The target is a CARD domain-containing protein from a percomorph fish (Percomorphaceae), and the sequence here may cover just one domain of it.

Target sequence: TSEEDRPIRRLRVSLVDELEEQIDSLLEVLVTQEVFTRDDREDVLGHPGCRGRVRKVLDILECKGEEAAQLFLSIKSHHQVSNERCSIF

The binder is a nanobody, whose starting sequence is: EVQLVESGGGLVQPGRSLTLSCAASGFISSSTLMGWYRQAPGKQRELVAAIKSVLIYYADSVKGRFTISRDNAKNSIYLQMNSLRPEDTALYYCARSRLTRRGTSRVWGQGTQVTVSS

Modelled complex:
């Protein structure tokens, strides 16, 4: 149960790999569900590269605490692969 | 600031059910992050269930047995606890959480004791 207290820290490397392509769509859900604020969204989108955006999302979640982390994991587990994908041009 | 009052705890036999209630004195909305925590003797307080809008979380140890719900008209949340086990014995707390950019602030109730014993 102690690892469930800090799931973002435990799973960080795998989450960056898993979420790289879908991070922009997940970010929109986090904002829509008010887990993230609009300022959080802007902070994430200010990072170049999709992997950097995942890392920023995870950093913000760890700062917010356990409830935010668990709500995020619930959102992720129900999130379908989107046609909208993170890309760098 | 909101105040929270839990009720519904008690002593029950394994396999029985209880419903915990948490009444808020201040306004809560469907988007307010509310949760149930529990603390067994000698253990750290742990998150049991949380609800925010349509998002619901359950700890693995209670999935399928516990149900969190919200009644906005009564400014309350509930925890339906079915198939209770001795390891569910704990002081149960209701909490309102405010997610900020840098963390979470919580307002806690005083707790209601649930004891599951044969």

With each chain numbered sequentially, the site is mostly helical. It includes the target's Q33 to V35, an acidic patch at D39, D40 and D43, and a stretch from C63 to I75 that mixes charged and hydrophobic side chains. All structures and effects on binding below are computed estimates, untested by experiment. Each candidate is built on and compared with the running best, initially the starting design, and all substitutions are in the binder.

Problem. What happens when K52V and S53Q are made together in CDR2?

Solution. The candidate ranks lower and is set aside. K52 forms a salt bridge with the target's E34 and rests against V35 and L71, while S53 only grazes Q33. The variant has no reliable pose. Losing the lysine's reach may matter, but the two substitutions cannot be judged separately.

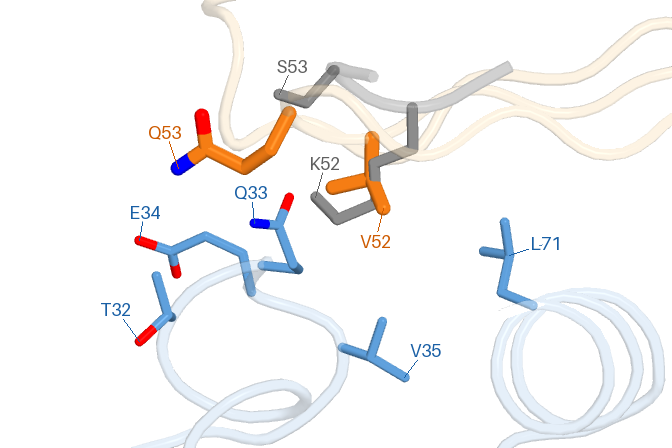
K52V and S53Q near target Q33, E34, V35 and L71, with old side chains gray, new ones orange and target residues blue. Here and below, any dashes link polar atoms that lie close in one sampled model; some don't hold up in repeat predictions, and the text doesn't count them.

Problem. How does R102L, in CDR3, compare?

Solution. It is predicted to be harmless, with no gain, so R102 stays. Arginine and leucine alike merely brush the target's C63, which suggests that this side chain contributes little to the interface.

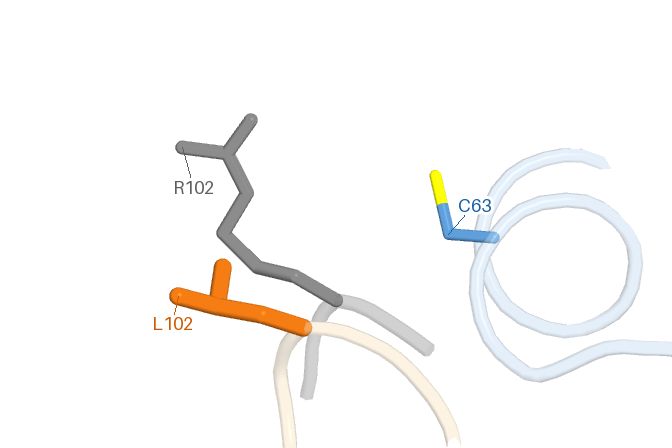
R102L beside target C63.

Problem. Y57K replaces an aromatic ring in CDR2 with a flexible, positively charged chain. What follows?

Solution. Predicted affinity decreases sharply, and Y57 is kept. The tyrosine lies against the target's Q70, whereas the lysine variant cannot be placed with confidence. A charge may be costly to shelter from water beside a neutral glutamine.

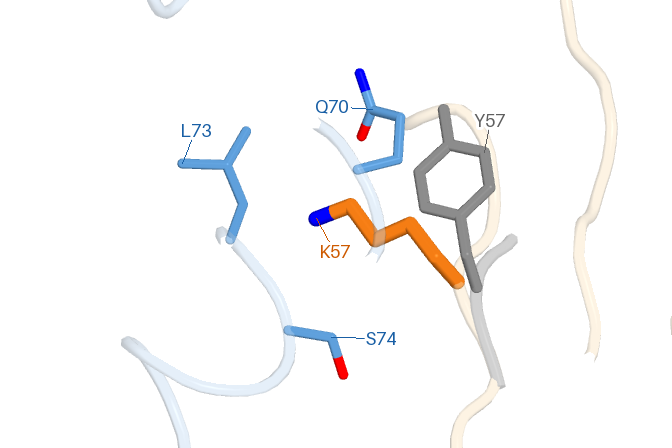
Y57K with target Q70, L73 and S74.

Problem. What does the larger side chain of I56W do in CDR2?

Solution. The ranking hardly moves, and the running best stands. Isoleucine makes only glancing contact with the target's S74. Tryptophan hydrogen-bonds to S74, but through its backbone, so the added ring appears to find no use.

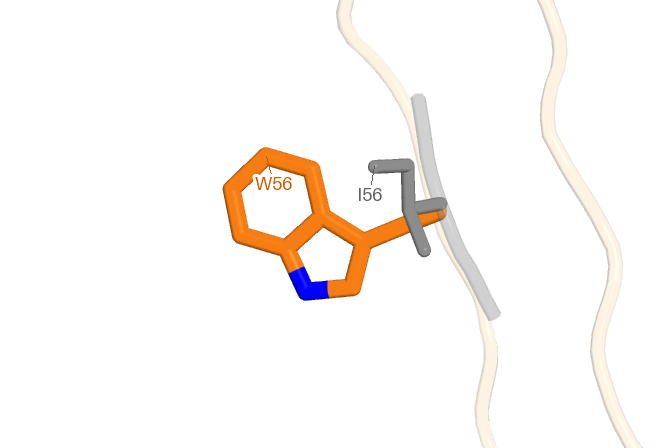
I56W, with no target residue close enough to be drawn.

Problem. How does L55R, also in CDR2, fare?

Solution. It underperforms in silico and is dropped. L55 nestles against the target's Q33, L71 and I75, and no dependable pose emerges with arginine. This largely hydrophobic patch probably offers too little to compensate a charged group for the water it must shed.

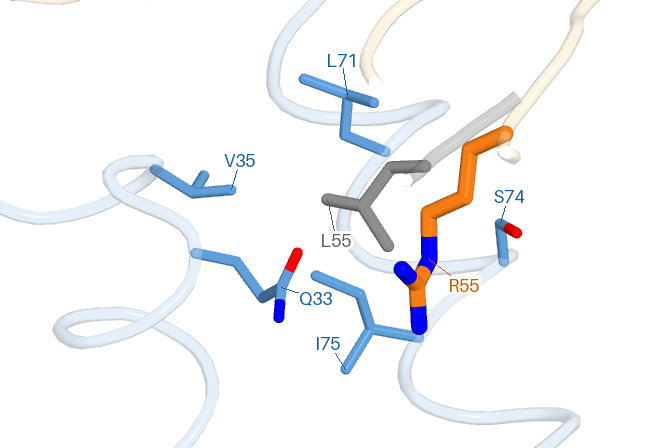
L55R among target Q33, L71 and I75.

Problem. L99G removes a side chain from CDR3. What is the effect?

Solution. It is computed to be strongly unfavorable and is not kept. Leucine sits on the target's V35 and A68, while the glycine variant's placement is uncertain. Glycine would leave that nonpolar surface uncovered and may also loosen the loop.

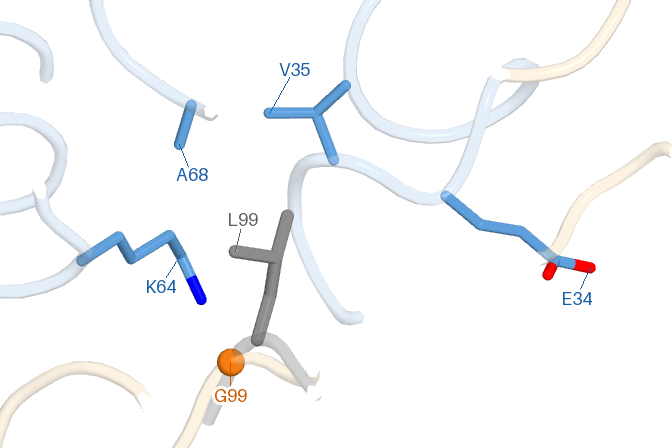
L99G facing target V35, K64 and A68.

Problem. Does adding a negative charge to CDR1 with S30D change anything?

Solution. The candidate ranks about level, so S30 remains. Neither serine nor aspartate keeps up any contact with the target. A backbone hydrogen bond between binder G103 and target C63 disappears at no evident cost.

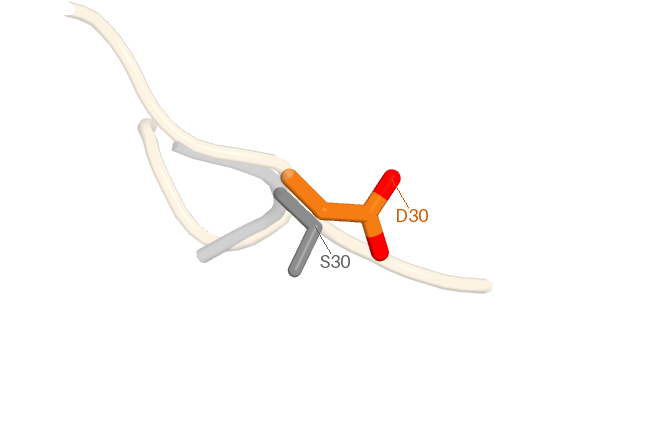
S30D, with no target residue near enough to show.

Problem. What comes of placing an aromatic ring in CDR3 with L99F?

Solution. Predicted affinity increases, and this candidate becomes the running best. Phenylalanine retains leucine's contacts with the target's V35 and A68 and also reaches K64, E67 and L71. A broad ring can lie against the carbon stems of charged residues as well as against hydrophobic ones.

Elsewhere, binder R101 loses its salt bridge to target D40, and binder G103 and T104 lose backbone-to-backbone hydrogen bonds with target C63 and K64, respectively. The wider packing seems to outweigh these losses.

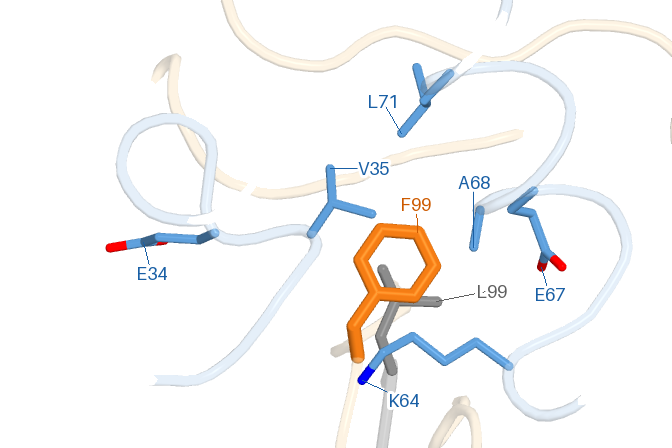
L99F with target V35, K64, E67, A68 and L71.

Problem. With F99 now in place, how does F99N compare?

Solution. It ranks far lower, and phenylalanine stays. The ring spans the target's surface from V35 to L71, but the asparagine variant finds no convincing pose. A short polar amide is probably a poor cover for that surface.

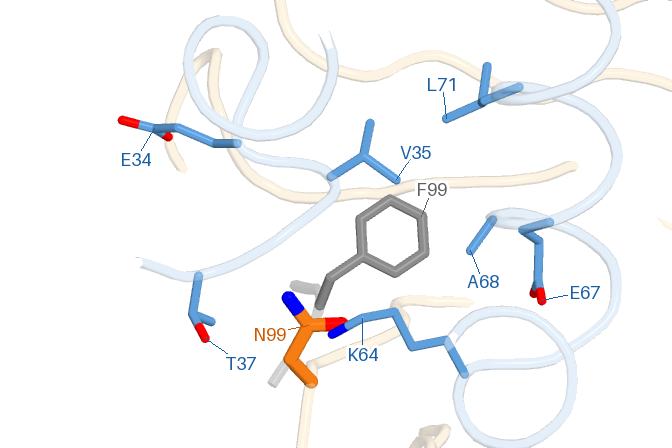
F99N near target V35, E67, A68 and L71.

Problem. What results from combining F99R and R102L in CDR3?

Solution. The pair is predicted to be very harmful and is discarded. No trustworthy pose remains to replace the ring's packing around the target's V35, A68 and L71. Since R102 scarcely meets target C63, and R102L alone was neutral in the starting design, the charge at 99 is the likelier cause, although F99R is not tested alone.

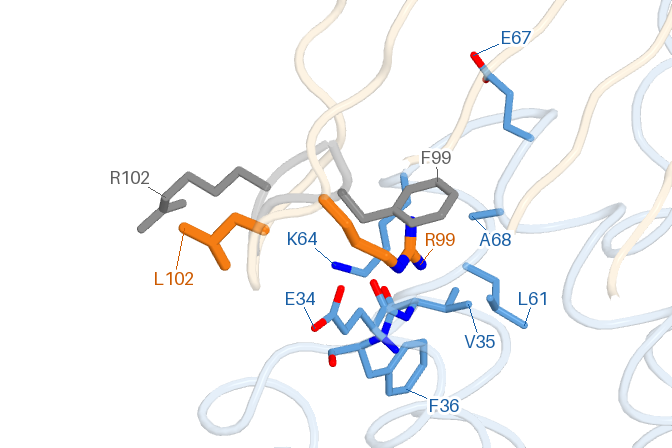
F99R and R102L, laid onto the earlier design's pose, with target V35, K64, E67 and A68.

Problem. How does the acidic substitution T104E fare in CDR3?

Solution. Predicted affinity decreases steeply, so T104 is retained. Threonine hydrogen-bonds to the backbone of the target's K64, and the glutamate variant cannot be positioned reliably. Its longer, negative side chain may sit badly near the target's E66 and E67.

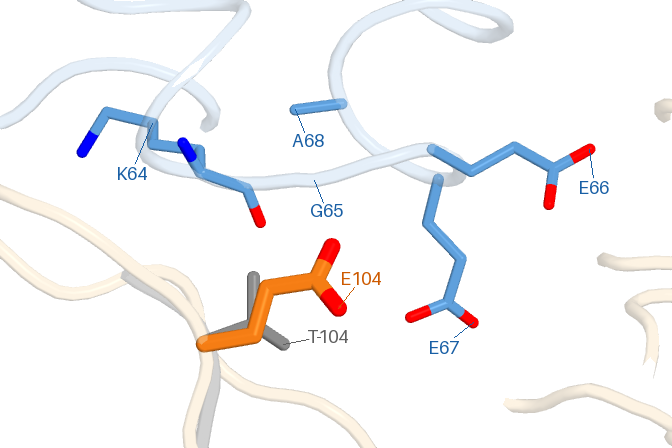
T104E beside target K64, G65, E66 and E67.

Problem. What does exchanging arginine for histidine with R106H do in CDR3?

Solution. The candidate outperforms the running best in silico, so H106 is carried forward with F99. Arginine's salt bridge to the target's E67 becomes a hydrogen bond from histidine. Binder L55 gains contact with target S74, while the binder's K52 loses its salt bridge to E34 and its S97 loses a hydrogen bond to E67. The compact ring may fit better, but the contacts do not clearly explain the gain.

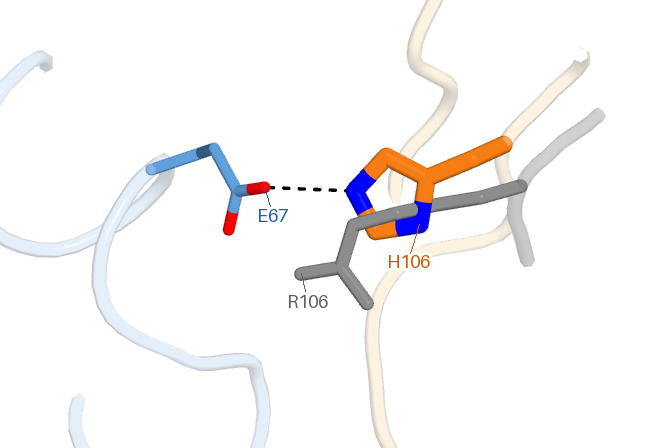
R106H next to target E67.

Problem. Y57T puts a small, branched side chain in CDR2. How does it rank?

Solution. It comes out about even and is not adopted. Threonine preserves tyrosine's packing against the target's Q70 and adds a hydrogen bond to it. Nearby, binder L55 trades target S74 for Q33, and binder K52 leaves target L71. The aromatic ring at 57 appears dispensable.

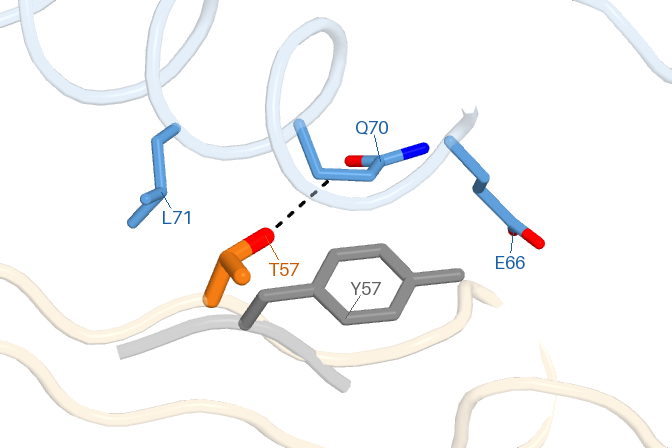
Y57T with target E66, Q70 and L71.

Problem. What does T104E do now that the running best carries H106?

Solution. It is again computed to be strongly unfavorable and is rejected. In this running best, T104 bonds to the backbone of the target's K64 through both its side chain and its own backbone. Glutamate keeps the backbone-to-backbone bond, packs against target K64, G65 and E67, and hydrogen-bonds to the backbone of E66 and E67. Binder S97 also regains its bond to E67.

However, the new carboxylate lies close to that of E67. Repulsion between them, perhaps with the loss of threonine's hydroxyl bond, plausibly outweighs the added contacts.

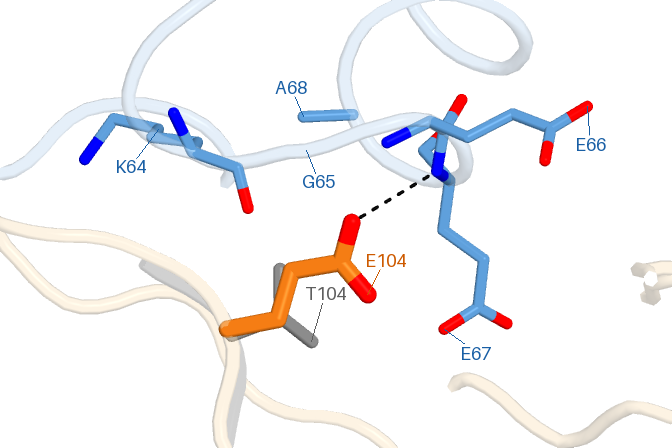
T104E among target K64, G65, E66 and E67.

Problem. And what of T104Y, an uncharged aromatic residue at the same position?

Solution. This candidate ranks far lower, leaving T104 in place. Threonine's bonds to the target's K64 give way to an uncertain pose. Charge cannot explain this result, so together with T104E it suggests that the position needs a small side chain able to bond to the nearby backbone.

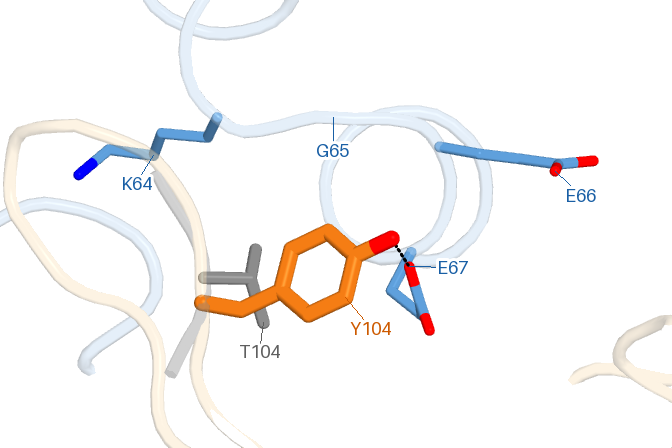
T104Y near target K64, G65, E66 and E67.

Problem. What happens with serines in both CDR1 and CDR2, through L33S and Y57S?

Solution. The combination is predicted to be harmful, and neither is kept. L33 lightly touches the target's E67 and L71, whereas S33 hydrogen-bonds to E67. S57 still rests on target Q70 and adds hydrogen bonds to its side chain and backbone.

The binder's L47, A50 and L55 gain packing on Q70, E67 and Q33, respectively, but its Y37 loses packing on E67, its L55 leaves L71, and its H106 loses the bond to E67. The new polar contacts may not repay these losses, though neither substitution can be blamed alone.

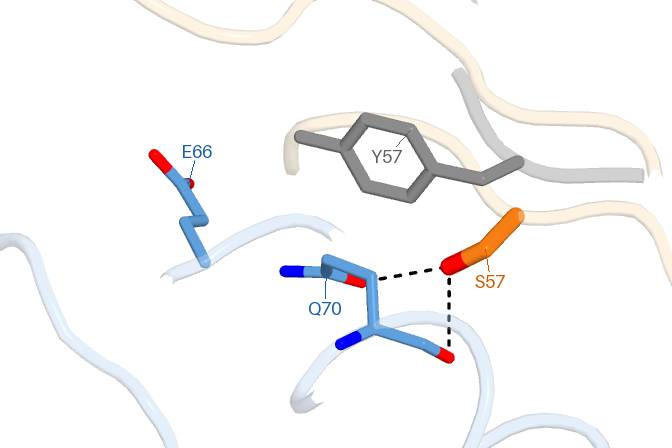
Y57S beside target E66 and Q70.

Problem. F99A leaves only a methyl group at this CDR3 position. What is the result?

Solution. It underperforms by a wide margin in silico, so F99 remains. Phenylalanine covers the target's V35, E67, A68 and L71, and no confident placement is found with alanine. Being nonpolar is apparently not enough without the bulk to reach that surface.

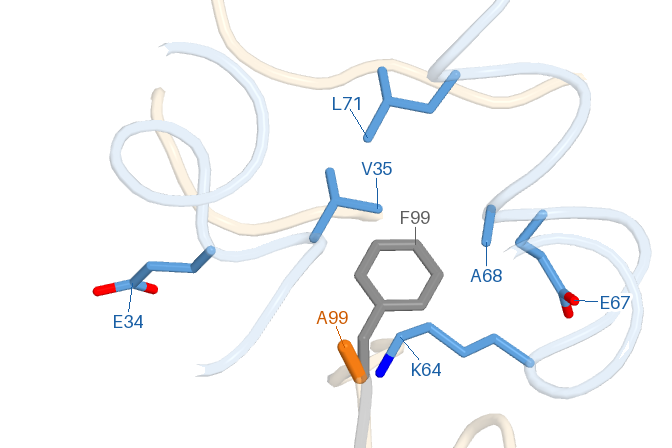
F99A, laid onto the earlier design's pose, with target V35, E67, A68 and L71.

Problem. How does CDR3 respond to G103D?

Solution. Predicted affinity decreases, and glycine is retained. Both residues only skim the target's C63 and K64. The binder's S97 and H106 gain contacts with target E67, while its framework residue L47 loses contact with E66. These shifts leave the cause unclear, though the loop may need glycine's backbone freedom.

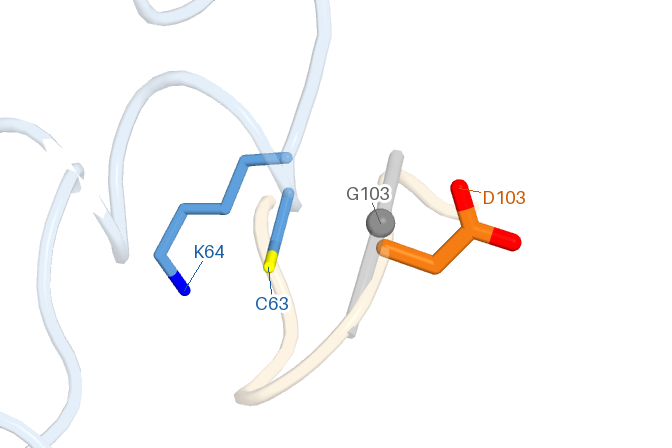
G103D near target C63 and K64.

Problem. What follows from pairing Y57I in CDR2 with R102Y in CDR3?

Solution. The pair is predicted to be helpful, and both substitutions enter the running best. Isoleucine keeps tyrosine's contact with the target's Q70 and extends to L71, a natural partner for a branched hydrophobic side chain. R102 grazes target C63 and K64, and Y102 grazes only C63. The contacts point toward position 57, but neither substitution is tested alone, so the credit belongs to the pair.

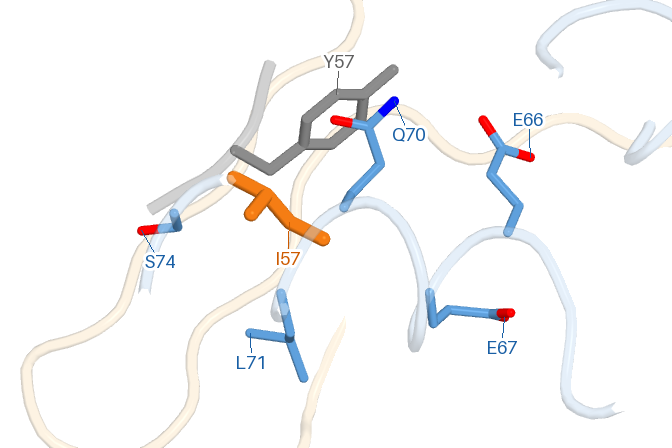
Y57I with target E67, Q70, L71 and S74.

The best design overall carries Y57I, L99F, R102Y and R106H. It ranks far higher than the start, and its interface is predicted with moderate confidence.

Final sequence: EVQLVESGGGLVQPGRSLTLSCAASGFISSSTLMGWYRQAPGKQRELVAAIKSVLIIYADSVKGRFTISRDNAKNSIYLQMNSLRPEDTALYYCARSRFTRYGTSHVWGQGTQVTVSS

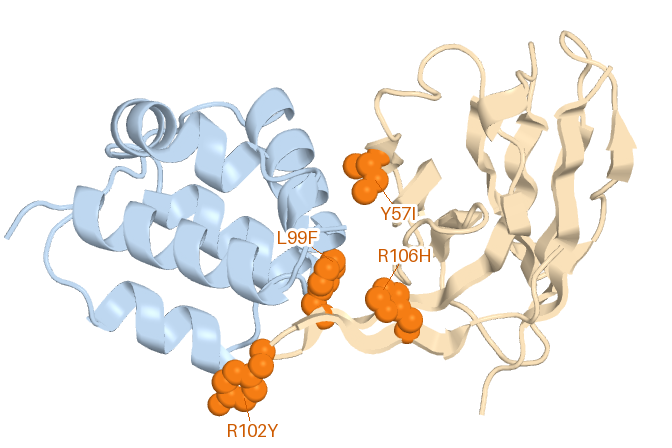
The whole final complex, with the target pale blue, the binder pale orange and the side chains that differ from the start as orange spheres.

Against this target, the predictions favor hydrophobic cover of its V35, A68, L71 and I75. Binder position 99 does best with a large nonpolar side chain, and phenylalanine leads those tried. L33 and L55 extend that cover. Position 57 accepts a neutral residue that packs against target Q70, with isoleucine also reaching L71.

Polar contacts surround this core in the final model. The binder's framework Y37 and its H106 hydrogen-bond to target E67, its T100 and T104 to K64, and its K52 to the backbone of Q33, while its R101 pairs with D39 and D43. Histidine is favored over arginine at 106, glycine over aspartate at 103, and the small threonine over glutamate or tyrosine at 104. Positions 30, 56 and 102 tolerate the single substitutions tried.

The predictions argue against small, polar or charged residues at 99, positive charges at 55 or 57, and bulk or negative charge at 104. They also caution against choosing a substitution just for its added hydrogen bonds, especially when it gives up packing or brings a carboxylate close to the target's E67.